Researcher: The target is the ABC transporter domain of ModC, the molybdenum import ATP-binding protein of Vibrio cholerae serotype O1.

Target sequence: MSEVILQLQKRLGETQLDVDLRLPAVGICAIFGRSGAGKTSLINLISGLTTPDVGEIHLAGRTLFSSSQGIQLPIEQRKIGYVFQDARLFPHYTVRGNLNYGVTDADPEYFASVTRLLALEPLLVRYPRDLSGGEKQRVAIGRALLSKPDLLLMDEPLASLDMPRKKEVMPFLENLAQHFRLPILYVSHSMQEILRLADHLVVLEQGKVLSAGPIEQVWSSKAMRPWQSFS

Starting nanobody, numbered sequentially rather than by an antibody scheme: QVQLQESGGGLVQPGGSLRLSCAASGSIVRGNYVGWYRQAPGKQREPVAISFPSGTTKYAEPVKGRFTISRDNAQNKVYLQMNSLKPEDTAVYYCWLFDIPRFELSWGQGTQVTVSS

Backbone model:
């Protein structure tokens, strides 16, 4: 049973984004492809930052968008956490302040669970300027999780990090989906990240899905041949 | 640093068999991705076989039914059994391993397989 249903079209200049995907309710699904393939545009449509021309978006039994039914949920009602490549932490708030931004109902046990999982406890009194890139990303992930989302979107969350910082963050990403029982859409161009993290893989090229499914099936497919050199 | 060393290549007649072996330094075959690629003269490197951390194996279409990847976790080795060899299988064969905990990809130096009548 799919918990994330994406049936949508969107004109992106000269490229037509056209996807028909049903993704698992729990786990990391990587969205992979060349620059300009429509990866970021796809997760922006899901989050509501942009609007599809036509189609359906369903999440956790809820309809986020339906052109046929005239449904378009505003961003704040979609229950989606979005982790950007550059973390986008508020510089004048402490780590605790960033984590609690937008939290309306205190939940101390959940806060403790998130901060423990992400090893954020010793950082809570610091400001973003005092954090490494890896620490910033862990805070951004924690902030997104504390909104209690039904879906987590990550747009190249490791792309700006050097290898030591990537290795610092990778263990935290590995366990998120199973620990919190939620789907994660992970946009990346790194096959190594995908092999480490993903259970499901979507290969996107020029707005079209070339292959989608369990990583073991997709990785061996014809669509992946250009990328199998790992360089 | 993981070191991979292939062996078992050579000259064989069409229809013959070869078994390639890949020895890895350290106890890192268990639980990681391991696989084989090949590169024929004038062509790009292409996948041959992969063994996933789960134990699932997958093969490129040209070799399905003829090649079998396996691993020996105790001896820290990966094998490729190649049966019913064809001239099209002539290539340098490379072992690779992705060390999941260390987030590191390693390649062997390659071993030549030549299938010629």
């Amino acid at each position: 049973m799919s918990e994330v249903i994406l049936q949508l079209q969107k004109r992106l200049g000269e490229t037509q984004l056209d996807v028909d995907l049903r993704l698992p309710a729990v786990g990391i699904c990587a969205i992979f492809g060349r620059s300009g393939a429509g990866k970021t545009s796809l997760i922006n449509l899901i989050s509501g930052l942009t609007t599809p021309d036509v189609g359906e978006i369903h999440l956790a039994g809820r309809t986020l968008f339906s052109s046929s039914q005239g449904i378009q949920l505003p961003i704040e009602q979609r229950k989606i956490g979005y982790v950007f490549q550059d973390a986008r932490l508020f510089p004048h708030y402490t780590v605790r302040g960033n984590l609690n931004y937008g939290v309306t109902d205190a939940d101390p046990e959940y806060f403790a669970s998130v901060t423990r999982l992400l090893a954020l406890e010793p950082l809570l009194v610091r400001y973003p300027r005092d954090l490494s890139g890896g620490e910033k990303q862990r805070v951004a992930i924690g902030r997104a999780l504390l909104s209690k989302p039904d879906l987590l979107l990550m747009d190249e969350p490791l792309a700006s990090l050097d290898m030591p910082r990537k290795k610092e963050v990778m263990p935290f990403l590995e366990n998120l989906a199973q620990h919190f029982r939620l789907p994660i859409l992970y946009v990346s161009h790194s096959m190594q990240e995908i092999l480490r993290l993903a259970d499901h893989l979507v290969v996107l090229e020029q707005g079209k899905v070339l292959s989608a499914g369990p990583i073991e099936q997709v990785w061996s497919s014809k669509a992946m041949r250009p990328w199998q050199s790992f360089s | 640093q993981v070191q991979l060393q292939e062996s078992g290549g050579g000259l064989v007649q069409p229809g013959g068999s070869l078994r390639l072996s890949c020895a890895a330094s350290g106890s890192i075959v268990r639980g990681n991705y391991v696989g084989w690629y090949r590169q024929a003269p004038g062509k790009q490197r292409e996948p041959v076989a992969i063994s996933f951390p789960s134990g699932t194996t997958k093969y490129a279409e040209p070799v399905k039914g003829r090649f079998t990847i396996s691993r020996d976790n105790a001896q820290n080795k990966v094998y490729l059994q190649m049966n019913s060899l064809k001239p099209e299988d002539t290539a340098v064969y490379y072992c690779w391993l992705f060390d999941i905990p260390r987030f590191e990809l390693s390649w062997g130096q390659g071993t030549q397989v030549t299938v010629s009548s």

Modeller: All structures and outcomes here are computed predictions, not laboratory measurements.

Researcher: What does K58T do in the nanobody's CDR2?

Modeller: The modelled interaction gets much stronger. Lys58 rests against Ser220 in a target loop, and Thr58 keeps that contact while adding a hydrogen bond to it. A short hydroxyl side chain probably suits the small polar serine better than a long, flexible lysine. The gain comes even though the binder loses the contacts of Ile50 with Trp219 and Leu105 with Phe230, and the hydrogen bond from Thr56 to Glu216. This design becomes the parent sequence.

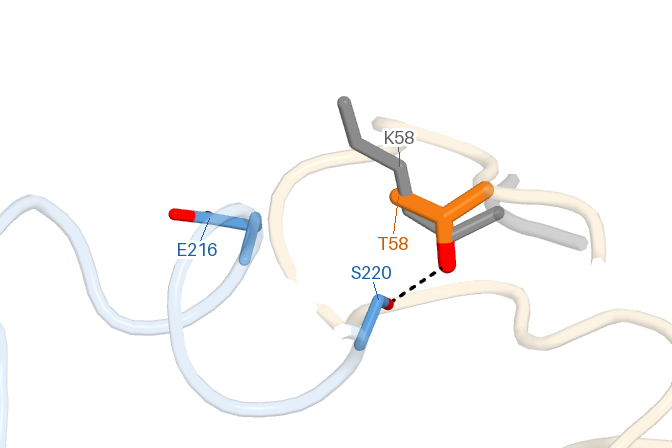
K58T beside target Glu216 and Ser220, with the old side chain in gray, the new one in orange and target residues in blue. Only one of the repeated predictions is pictured each time, with dashes for its possible hydrogen bonds; the description keeps to bonds found in a majority of the models.

Researcher: How about Y33D/F52N?

Modeller: Predicted affinity decreases sharply. In the parent sequence, Tyr33 of CDR1 lies against target Leu195 and hydrogen-bonds to its backbone, while Phe52 of CDR2 covers Glu216 and Trp219. The variant cannot be placed reliably, so its contacts are unknown. Replacing both rings with small polar groups plausibly removes needed packing, but this design cannot separate the two effects.

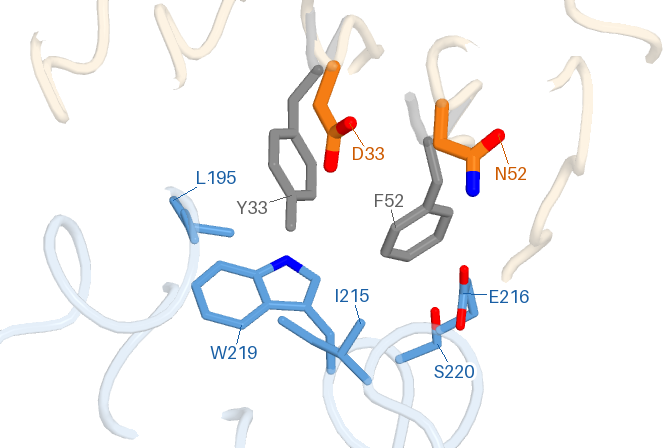
Y33D/F52N overlaid on the parent's pose, with target Leu195, Ile215, Glu216, Trp219 and Ser220.

Researcher: What happens with S54E/I100V?

Modeller: It is a far poorer predicted binder, with no dependable binding mode. Ser54 in CDR2 hydrogen-bonds to target Glu216, so a glutamate there could bring like charges together. Ile100 in CDR3 leans on target Arg196 and hydrogen-bonds to it through the backbone; valine could keep that bond but offers less surface. Charge repulsion is a reasonable suspect, though neither substitution appears alone.

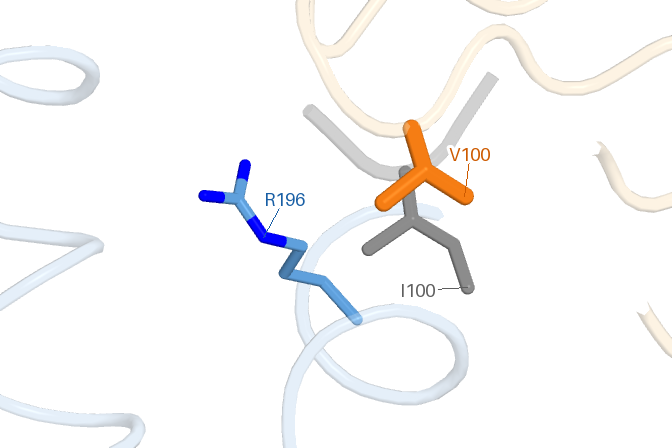
The I100V substitution next to target Arg196.

Researcher: And F52I by itself?

Modeller: That is strongly disfavored by the calculation, and again no trustworthy pose emerges. Isoleucine is still hydrophobic, so that property alone seems insufficient. The flat ring of Phe52 probably fits against target Trp219 and the side chain of Glu216 in a way a branched group cannot.

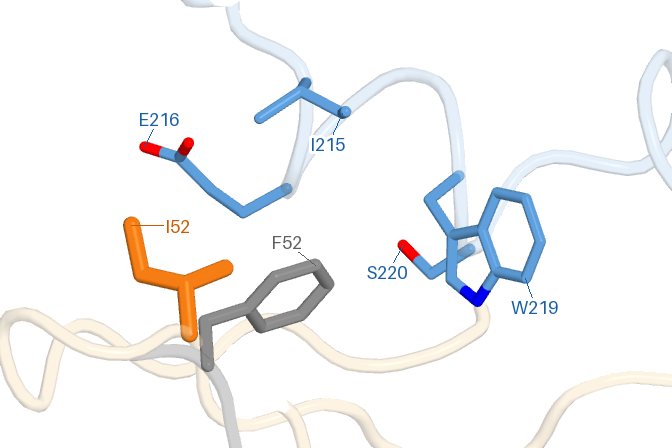
F52I among target Ile215, Glu216, Trp219 and Ser220.

Researcher: What does Y33H do alone?

Modeller: Predicted affinity is essentially unchanged. Like tyrosine, His33 touches target Leu195 and hydrogen-bonds to its backbone. A smaller ring with a hydrogen-bond donor apparently does the same job. The parent sequence keeps Tyr33 and still differs from the start only by K58T.

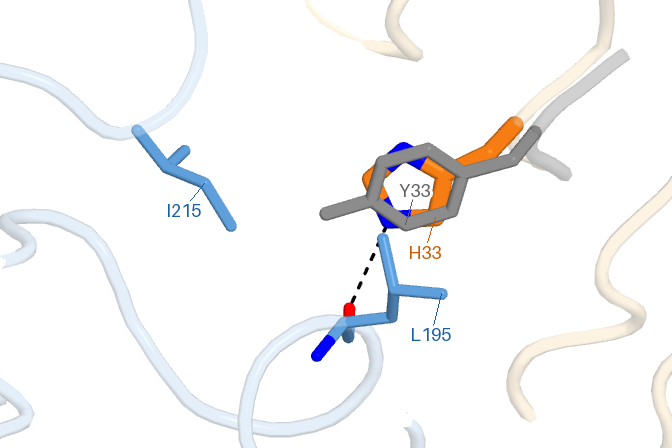
Y33H near target Leu195 and Ile215.

Researcher: Then what about Y33H/F52M?

Modeller: This pair is expected to reduce affinity greatly, and the binder's position is too uncertain to read contacts from. Since Y33H alone is neutral, F52M is the likely cause. Flexible methionine seems no more able than isoleucine to replace the phenyl ring against target Glu216 and Trp219.

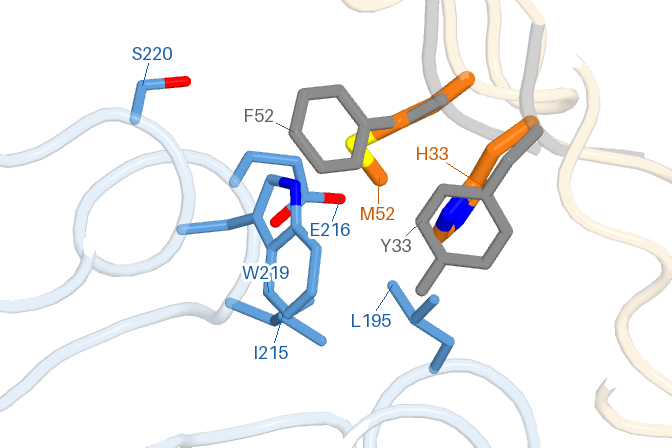
Y33H/F52M overlaid on the parent's pose, with target Leu195, Ile215, Glu216, Trp219 and Ser220.

Researcher: In CDR3, how does P101R/E104D/L105P fare?

Modeller: The modelled interaction gets weaker. Pro101 only grazes target Arg196, whereas Arg101 makes a backbone hydrogen bond to it. However, the shorter Asp104 loses the light contact Glu104 has with target Lys167, and Pro105 hardly reaches target Gln192, where Leu105 packs. The binder's Phe98 also comes away from Arg196. Removing one proline and adding another may reshape the loop, but no single substitution can be blamed.

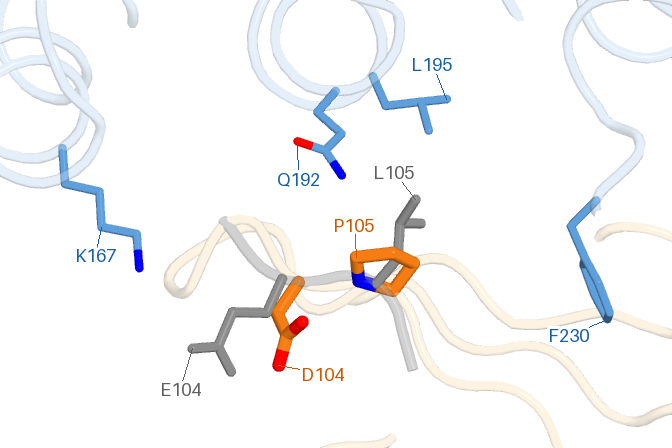
E104D and L105P with target Lys167, Gln192, Leu195 and Phe230.

Researcher: What is the effect of P101F?

Modeller: Predicted affinity decreases a great deal. Both proline and phenylalanine merely brush target Arg196, so the contacts do not explain the drop. Proline may hold CDR3 in a useful shape, which would also fit the result for the design containing P101R.

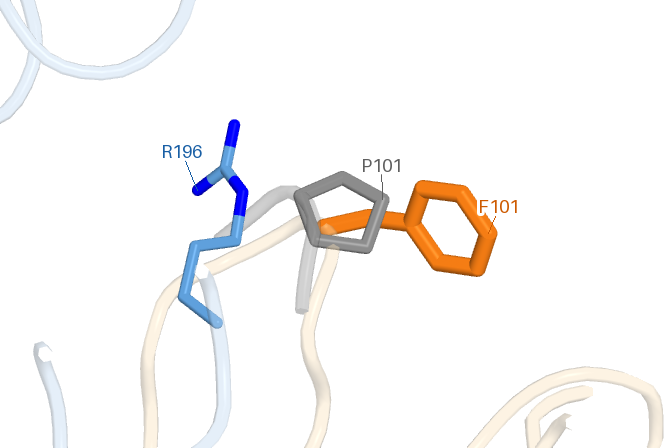
P101F beside target Arg196.

Researcher: How does S54N/I100K compare?

Modeller: It is a better predicted binder and becomes the parent sequence. Asn54 preserves the hydrogen bond to target Glu216 without adding negative charge. Lys100 keeps both the backbone hydrogen bond and the packing with target Arg196, presumably using its long hydrocarbon stem in place of isoleucine. Elsewhere, framework Tyr37 gains contact with target Phe230. Because the substituted positions keep their partners, the source of the gain is unclear, and the credit belongs to the pair.

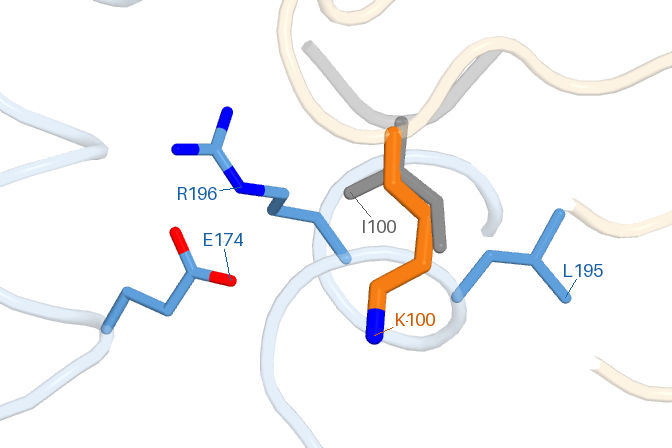
I100K with target Glu174, Leu195 and Arg196.

Researcher: What does T56A do in CDR2?

Modeller: It is expected to reduce affinity, so it is not kept. Ala56 sits against target Glu216 just as Thr56 does, and the binder's Trp96 even gains contact with target Phe230. Threonine's hydrogen bond to Glu216 is already absent in the parent sequence, so the contacts give no clear reason for the decline.

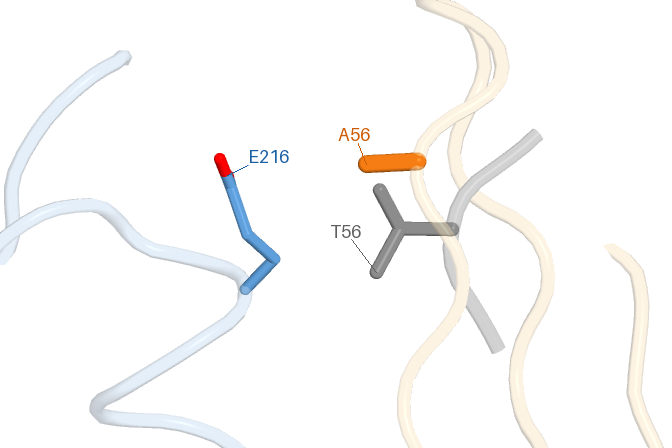
T56A next to target Glu216.

Researcher: And T56A/R102L?

Modeller: The modelled interaction gets much weaker. Ala56 still meets target Glu216, and Leu102 in CDR3, like arginine, only skims target Lys167. The binder's Phe52 picks up Ile215, while Leu105 loses Gln192. The drop exceeds that of T56A alone, which points to R102L. Arginine may help through solvent exposure or loop shape, since it has little direct contact.

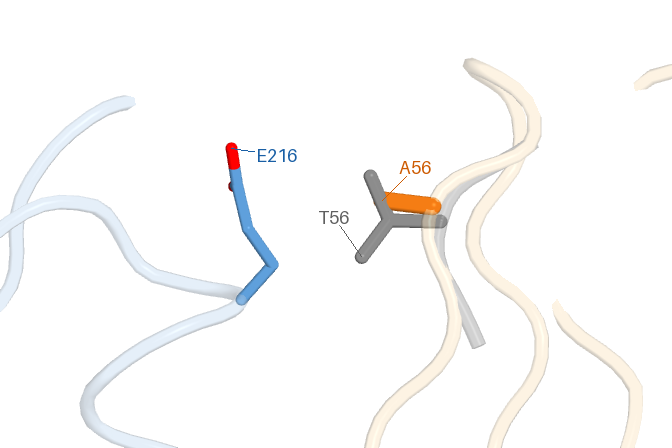
The T56A substitution of this design, beside target Glu216.

Researcher: What about Y33H/T56A?

Modeller: The calculation rates it about level with the parent sequence, which stays. His33 retains the packing and backbone hydrogen bond with target Leu195, and Ala56 stays on Glu216. New contacts appear in the framework: Tyr37 packs against and hydrogen-bonds to target Gln228, and Glu46 forms a salt bridge with target Arg225. These may offset the cost of T56A, whose effect seems to depend on the other residues present.

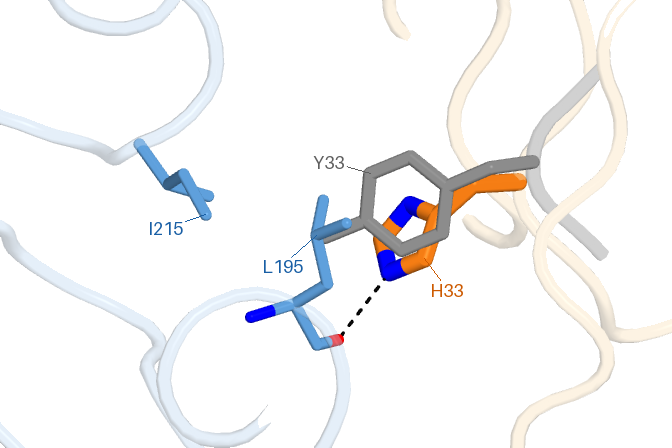
The Y33H substitution of this design, with target Leu195 and Ile215.

Researcher: What does I28T/Y33H/T56A give?

Modeller: Predicted affinity increases, and all three substitutions enter the parent sequence. His33 and Ala56 keep their target partners, Leu195 and Glu216. Tyr37 again engages target Gln228, and Phe52 gains Ile215, while Leu105 lets go of Gln192. Only I28T distinguishes this design from the previous one, so it appears to make the difference in this background. Yet neither isoleucine nor threonine at this CDR1 position touches the target consistently. The effect is probably indirect, perhaps through the conformation of the loop.

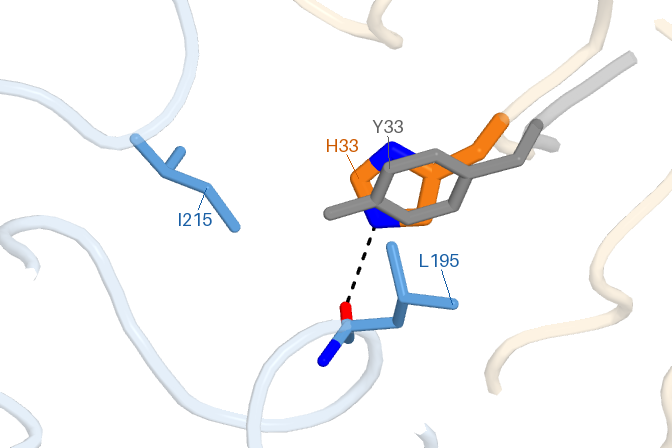
Y33H in the I28T/Y33H/T56A design, near target Leu195 and Ile215.

Researcher: How does F98Y/R102Y do?

Modeller: It is heavily disfavored by the calculation. Tyr98 keeps phenylalanine's packing against target Gln192, Leu195 and Arg196, and adds a hydrogen bond to the Gln192 backbone. Tyr102, like arginine, has only a glancing contact with target Lys167. The binder's Thr58 regains its hydrogen bond to Ser220, but Tyr37 loses its hold on Gln228. Losing Arg102 may be costly, as R102L suggests, though F98Y could contribute too. Added hydrogen bonds evidently do not guarantee a better prediction.

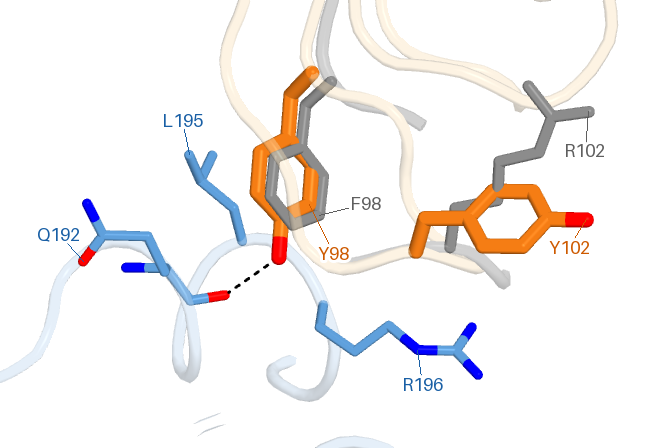
F98Y/R102Y, with target Gln192, Leu195 and Arg196 drawn.

Researcher: Which design is best overall?

Modeller: The one carrying I28T/Y33H/S54N/T56A/K58T/I100K. It is a far better predicted binder than the start, with moderate confidence in its modelled interface.

Final sequence: QVQLQESGGGLVQPGGSLRLSCAASGSTVRGNHVGWYRQAPGKQREPVAISFPNGATTYAEPVKGRFTISRDNAQNKVYLQMNSLKPEDTAVYYCWLFDKPRFELSWGQGTQVTVSS

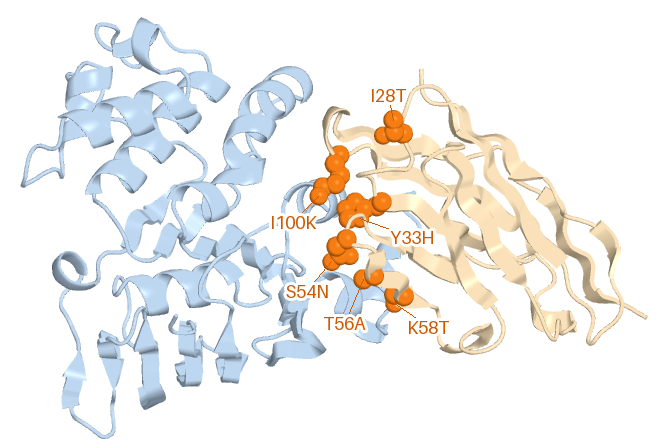
The whole final complex, with the target in pale blue, the binder in pale orange and side chains that differ from the start as orange spheres.

Researcher: What does this target want from a binder?

Modeller: The predictions favor aromatic side chains laid across a mostly helical surface. Binder Phe52 covers target Ile215, Glu216 and Trp219, and every replacement tried fares badly. Position 33 accepts tyrosine or histidine, rings that can hydrogen-bond to the Leu195 backbone. In CDR3, Phe98 lies on target Gln192, Leu195 and Arg196, while Phe103 spans Met163, Met170, Gln192, Glu193 and Arg196. Binder Tyr37, Trp96, Leu105 and Trp107 gather around target Phe230, and Tyr37 also bonds to Gln228. Phe103 and the aromatics around Phe230 are never varied, so their importance is inferred from contacts alone.

Around that core, the calculation favors a short threonine at 58 facing target Ser220, Asn54 together with Lys100, and Thr28 in the company of His33 and Ala56. Binder Glu104 supplies a salt bridge to target Lys167. The hydrogen bonds from positions 54 and 58 do not persist in the final model, so they may not be essential.

The predictions argue against non-aromatic residues at 52, T56A on its own and, less certainly, negative charge near target Glu216. They also favor leaving Pro101 and Arg102 in place, even though both make little contact with the target.